The target is a GatB/YqeY domain-containing protein from Actinomycetes.

Target sequence: MPVRQALRDDLKKALKERDKTATATIRSALAAIANAEAVPVPDDSQALPLGTVGLSSDVERRALDPEDVREILRAEAAERRTALAEYQRAGQQAMAERMRAELQVLARYVEPEEGRPS

Starting minibinder sequence: SSKEVSEEEEDKILDKFLDLLIDVLMNGEVSEKGYKFMKQIVKDHPDLAEEMKELLEAIAENADDDDREYLETLLKIFEEIIDEYNQ

All structures and effects on binding described here are predicted by computation rather than measured in the laboratory.

The first step makes I22Y in the binder's first helix, and with it the binder is predicted to hold the target far less firmly than the starting design does. Binder Ile22 lies against the target's Leu11, Leu15, Arg8 and Lys12, where the leucines and the long hydrocarbon stems of the basic residues offer a nonpolar surface. The tyrosine variant cannot be placed reliably on the target, plausibly because its ring is too large for this site. The starting design remains the running best.

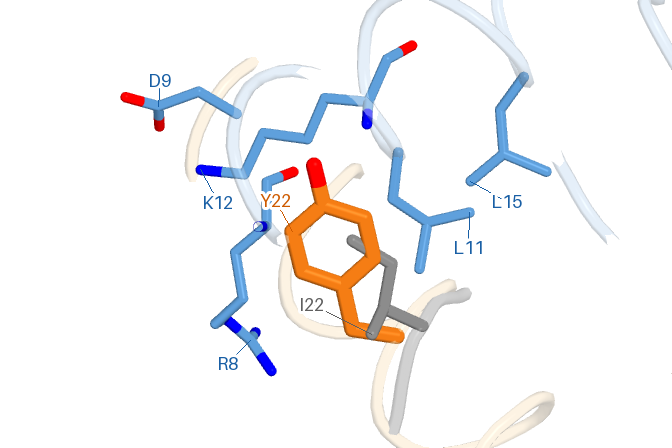
I22Y laid onto the earlier design's pose, with the old side chain in gray, the new one in orange, and target Arg8, Asp9, Leu11, Lys12 and Leu15 in blue. Only one of the repeated predictions is pictured each time, with dashes for its possible hydrogen bonds; the text goes by what most predictions agree on, which may be fewer bonds.

For binding to the target, L18V, one turn earlier in the same helix, is predicted to be detrimental. Binder Leu18 rests against target Lys12, Leu15 and Lys16, whereas the valine variant yields no dependable model of the complex. Valine is shorter, branches next to the backbone and is less suited to a helix, any of which could contribute. Leucine is retained.

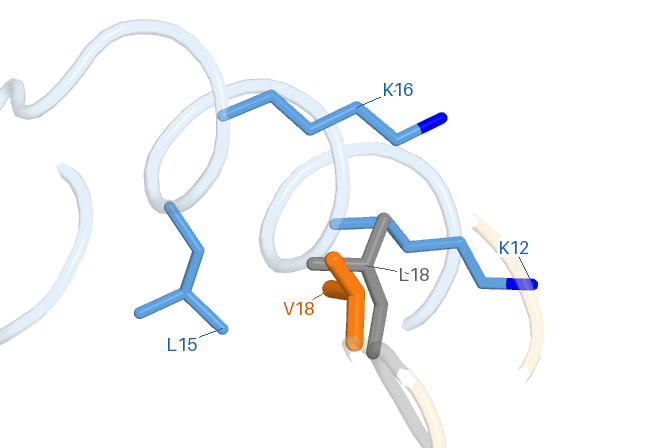
L18V with target residues Lys12, Leu15 and Lys16.

Taken alone, D64N, in a binder loop, gives a variant expected to bind about as tightly as the running best. Binder Asp64 only grazes target Ala24, and the uncharged but similarly shaped asparagine only grazes target Lys20 and Ala24. Elsewhere, target Arg27 gains a backbone hydrogen bond with binder Leu25 and a close contact with binder Asp67, without evident benefit. The charge seems to contribute little in this arrangement, and the edit is not kept.

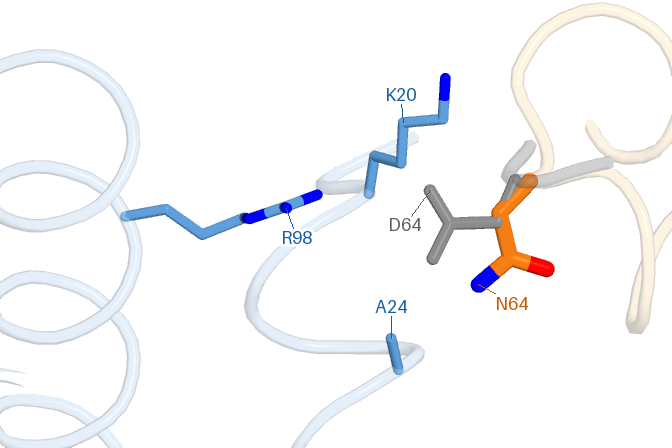
D64N beside target Lys20, Ala24 and Arg98.

With L18I, in the first helix, the binder is modelled as holding the target less firmly. Isoleucine meets the same target residues as leucine, namely Lys12, Leu15 and Lys16, so the contacts do not explain the loss. Because isoleucine shares leucine's size but valine's branching at the beta carbon, the likelier problem at this position is shape or helix preference. Binder Leu18 stays.

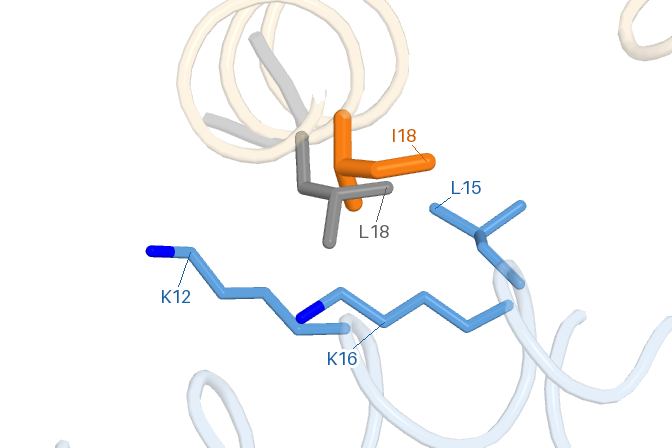
L18I shown with target Lys12, Leu15 and Lys16.

The next edit, I22V in the first helix, is computed to be beneficial for binding. Valine keeps isoleucine's contacts with target Arg8 and Leu11 and gives up those with Lys12 and Leu15. Target Leu15 also changes partners, leaving binder Leu18 and meeting binder Leu25. Together with the tyrosine result, this suggests a cramped site where a smaller side chain lets the helix settle more comfortably. I22V is carried forward into the running best.

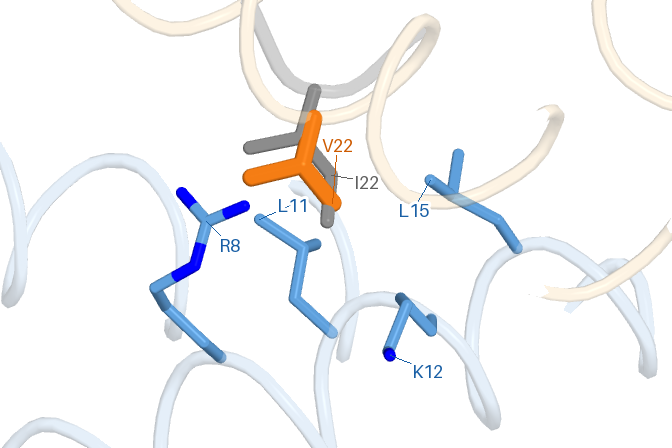
I22V among target Arg8, Leu11, Lys12 and Leu15.

The variant that adds D64E in the loop is predicted to bind more tightly than the running best. In the design carrying Val22, binder Asp64 already forms a salt bridge with target Arg98. Glutamate preserves that bridge and also lies against target Lys20. Its extra methylene probably lets the acidic group reach these basic residues more easily. The running best now carries I22V/D64E.

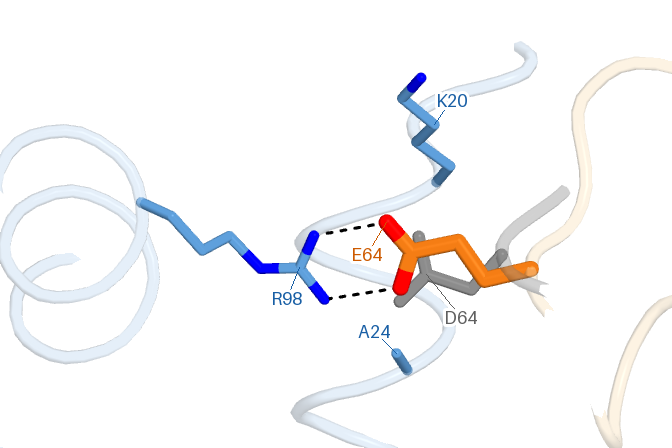
D64E with target residues Lys20, Ala24 and Arg98.

With T73A, in the fourth helix, the binder is expected to hold the target about as firmly as before. Neither threonine nor alanine makes lasting contact with the target from this position. A contact between binder Leu21 and target Leu15 disappears at no apparent cost. Alanine generally favors helices, but that brings no visible gain here, and the edit is left out.

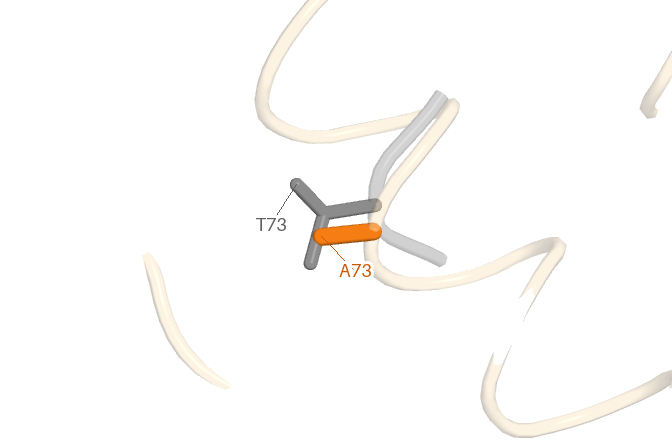
T73A, with no target residue near enough to be drawn.

For predicted binding, L25A in the first helix is detrimental. Binder Leu25 lays its side chain against target Leu15 and Arg27, and its backbone forms a hydrogen bond with that arginine. Alanine keeps the hydrogen bond but loses the side-chain contacts, and the salt bridge between binder Asp19 and target Arg8 also goes. A methyl group appears too small to cover this nonpolar patch, so leucine remains.

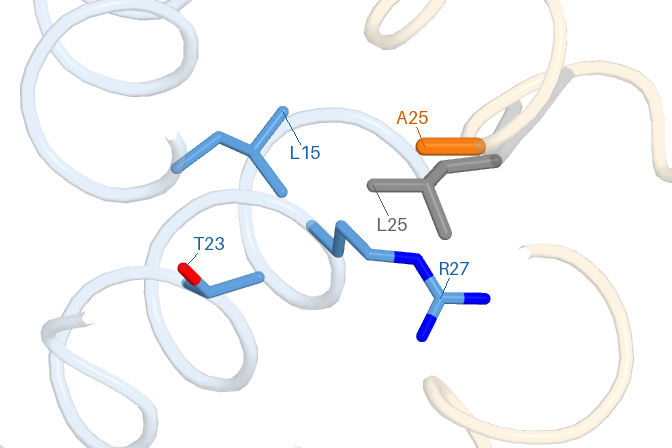
L25A beside target Leu15, Thr23 and Arg27.

On its own, I59M in the third helix is predicted to make binding far weaker than in the running best. Both isoleucine and methionine touch target Leu15, so the contacts alone do not account for the drop. One possibility is that the compact, branched isoleucine supports the local packing in a way that a long, flexible methionine cannot. Binder Ile59 is kept.

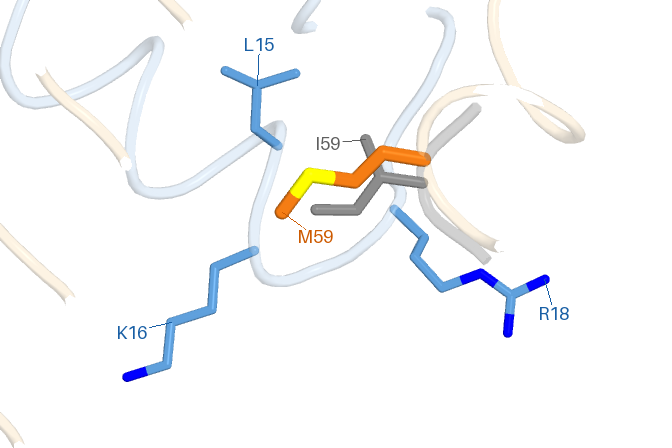
I59M near target Leu15, Lys16 and Arg18.

With E64K, which reverses the charge at the loop position, the modelled binder holds the target far less firmly. Binder Glu64 touches target Lys20 and pairs with target Arg98, while lysine finds no stable partner. The edit removes an attraction and probably adds repulsion from those same basic residues. It is discarded.

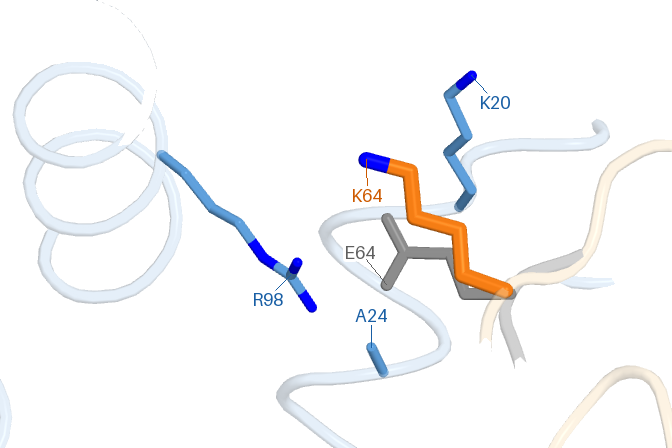
E64K shown with target Lys20, Ala24 and Arg98.

In the first helix, V22L is predicted to be strongly detrimental to binding. Binder Val22 fits against target Arg8 and Leu11, but with leucine no trustworthy bound arrangement emerges. Leucine is also nonpolar, so hydrophobicity is evidently not enough. Valine outperforms isoleucine, leucine and tyrosine here, which is consistent with tightly limited room, and it stays in place.

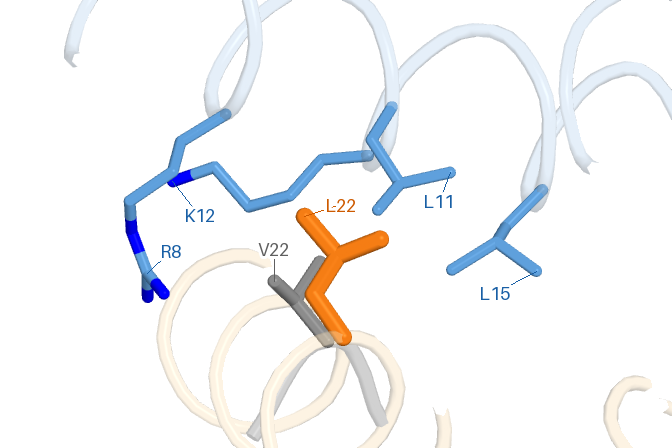
V22L laid onto the earlier design's pose, with target Arg8, Leu11, Lys12 and Leu15.

Taken alone, the first-helix variant L25I may well bind as tightly as the running best, according to the prediction. Isoleucine retains the contacts with target Leu15 and Arg27 and adds one with target Leu11. The backbone hydrogen bond to target Arg27 is lost, as is the contact between binder Leu21 and target Leu15. These changes may offset one another, and the hydrogen bond seems dispensable when an aliphatic side chain of this size is present. The running best keeps Leu25.

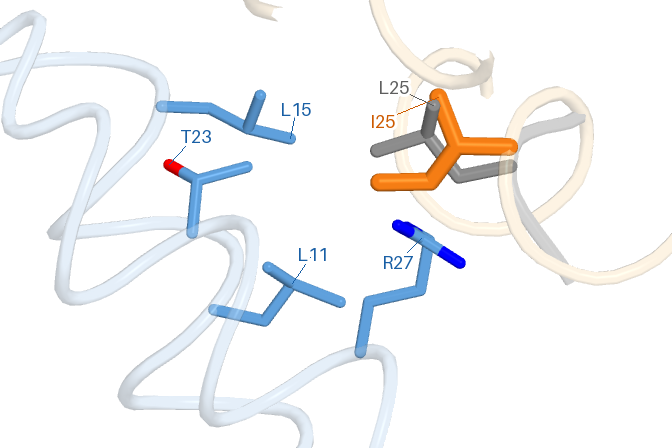
L25I among target Leu11, Leu15, Thr23 and Arg27.

With L25F at the same position, the binder is computed to hold the target far less firmly. Phenylalanine still meets target Leu15 and Arg27 but lacks the backbone hydrogen bond. Since isoleucine loses that bond without penalty, its absence is an insufficient explanation. More probably, the broad, rigid ring fits poorly in a space suited to leucine. The edit is dropped.

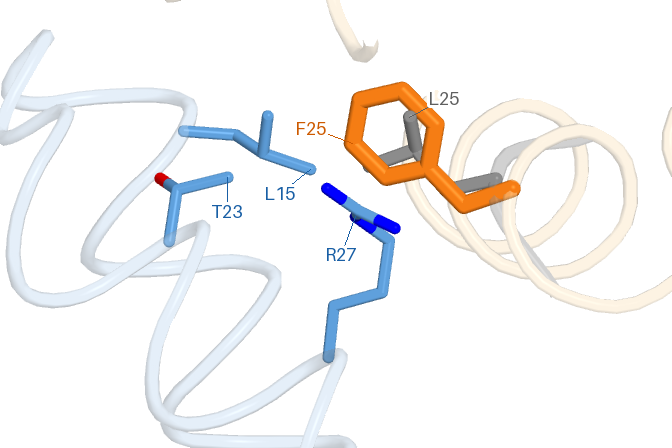
L25F with target residues Leu15, Thr23 and Arg27.

For binding to the target, D23A in the first helix is predicted to be highly detrimental. Binder Asp23 forms a salt bridge with target Arg8, whereas alanine has no persistent contact with the target. The neighboring binder Val22 also loses touch with that arginine. The aspartate may therefore both attract the arginine and hold its stem against the valine. It is retained.

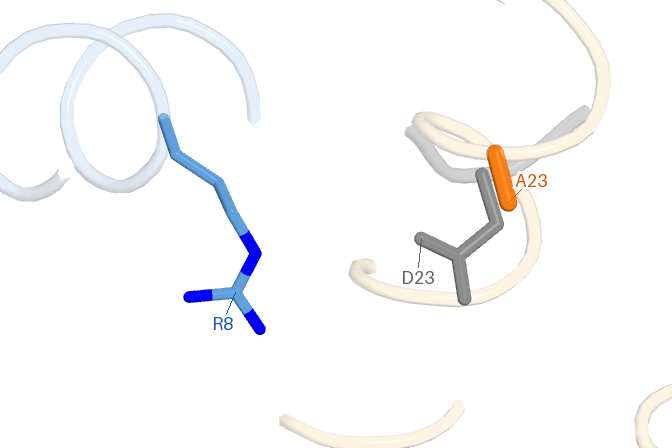
D23A beside target Arg8.

The loop variant E64V is expected to bind less tightly than the running best. Valine gives up glutamate's contact with target Lys20 and its salt bridge with target Arg98, which it merely brushes. The penalty is smaller than with lysine, as would follow if removing a well-placed negative charge costs less than reversing it. Binder Glu64 stays.

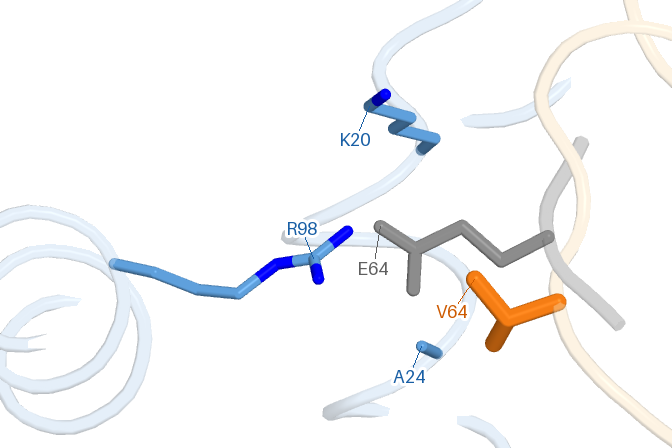
E64V near target Lys20, Ala24 and Arg98.

With L18V, now made on the I22V/D64E design, the binder is predicted to hold the target far less firmly. Here binder Leu18 contacts target Lys12 and Lys16, and valine touches both as well as target Leu15, so lost partners cannot explain the result. The outcome agrees with the earlier edits at this position and strengthens the inference that beta branching is unwelcome there. Leucine is again kept.

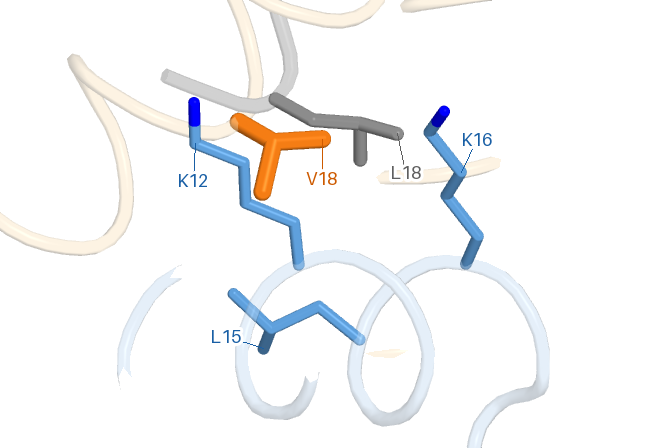
L18V shown with target Lys12, Leu15 and Lys16.

The computed effect of L25Q, in the first helix, is strongly detrimental to binding. Where binder Leu25 covers target Leu15 and lies along target Arg27, the glutamine variant cannot be positioned with any certainty. Glutamine has roughly the necessary size, but its polar amide would probably have to shed water to sit against a nonpolar surface. The running best is unchanged.

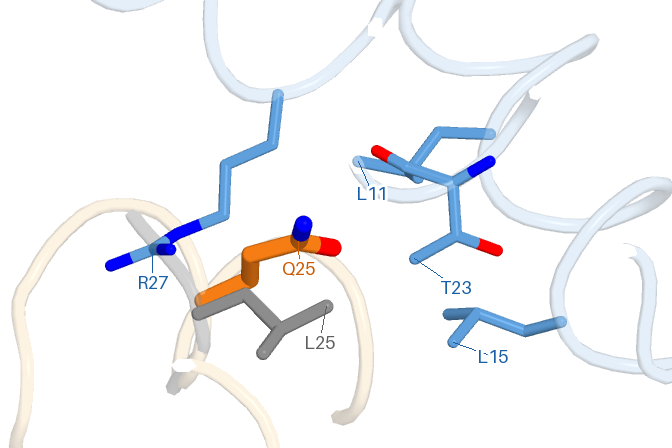
L25Q laid onto the earlier design's pose, with target Leu11, Leu15, Thr23 and Arg27.

Adding N62I, in the third helix, gives a variant predicted to bind more tightly than the running best. Binder Asn62 touches target Arg18 and forms a hydrogen bond with its backbone. Isoleucine cannot make that bond, but it stays against the arginine and extends to target Lys20 and Thr23. The broader nonpolar contact appears to outweigh the loss of both the hydrogen bond and a contact between binder Leu21 and target Leu15. N62I is carried forward.

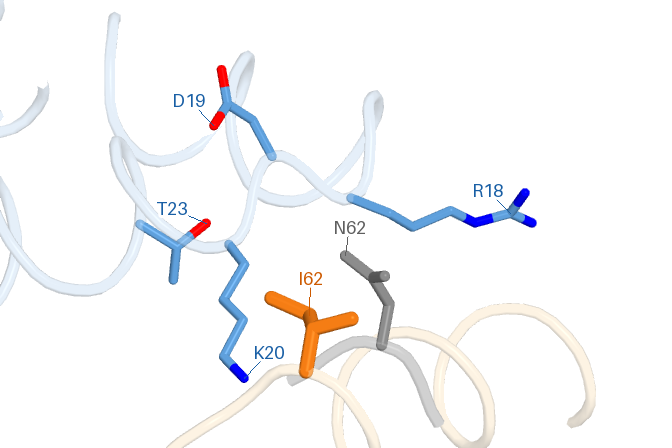
N62I among target Arg18, Asp19, Lys20 and Thr23.

With I62Y at the same position, the binder is expected to hold the target far less firmly. Tyrosine keeps the contact with target Arg18 but loses those with target Lys20 and Thr23. Farther away, binder Met26 gains a contact with target Ala31, and binder Leu14 parts from target Lys16. These distant changes suggest that the bulky ring shifts the binder's seating on the target. Isoleucine is retained.

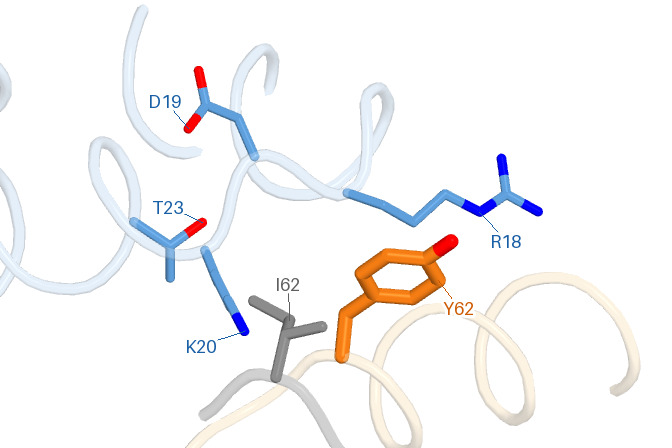
I62Y with target residues Arg18, Asp19, Lys20 and Thr23.

The best design overall is I22V/N62I/D64E. It is predicted to bind far better than the starting design, and its interface is modelled with confidence.

Final sequence: SSKEVSEEEEDKILDKFLDLLVDVLMNGEVSEKGYKFMKQIVKDHPDLAEEMKELLEAIAEIAEDDDREYLETLLKIFEEIIDEYNQ

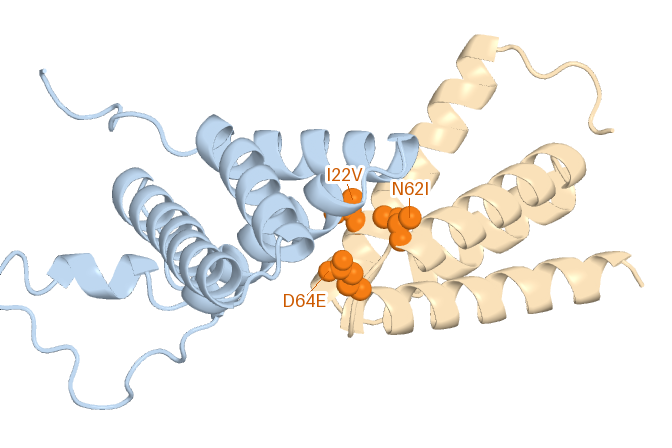
The whole final complex, with the target in pale blue, the binder in pale orange, and the side chains changed by I22V/N62I/D64E as orange spheres.

The predictions favor a binder that covers the target's Leu11 and Leu15 with closely fitted aliphatic side chains and meets the surrounding arginines and lysines with acidic ones. In the final model, binder Asp15 and Asp19 pair with target Lys12, binder Asp23 with target Arg8, binder Glu64 with target Lys20 and Arg98, and binder Asp67 with target Arg27. Of these binder positions, only 23 and 64 are tested directly. Aspartate is strongly preferred to alanine at 23, and 64 does best with the charge and reach of glutamate.

The nonpolar binder positions each favor a particular shape: leucine at 18, the small valine at 22, leucine or isoleucine at 25, and isoleucine at 59 and 62. Binder Leu14, Met26 and Ala58 complete the modelled interface, although their preferences are untested. The predictions argue against aromatic rings at binder positions 22, 25 and 62, beta-branched residues at 18, leucine at 22, alanine or glutamine at 25, methionine at 59, and valine or especially lysine at 64. Even an exchange between similar hydrophobic residues can cost much of the predicted binding, so size and branching deserve as much attention on this surface as charge.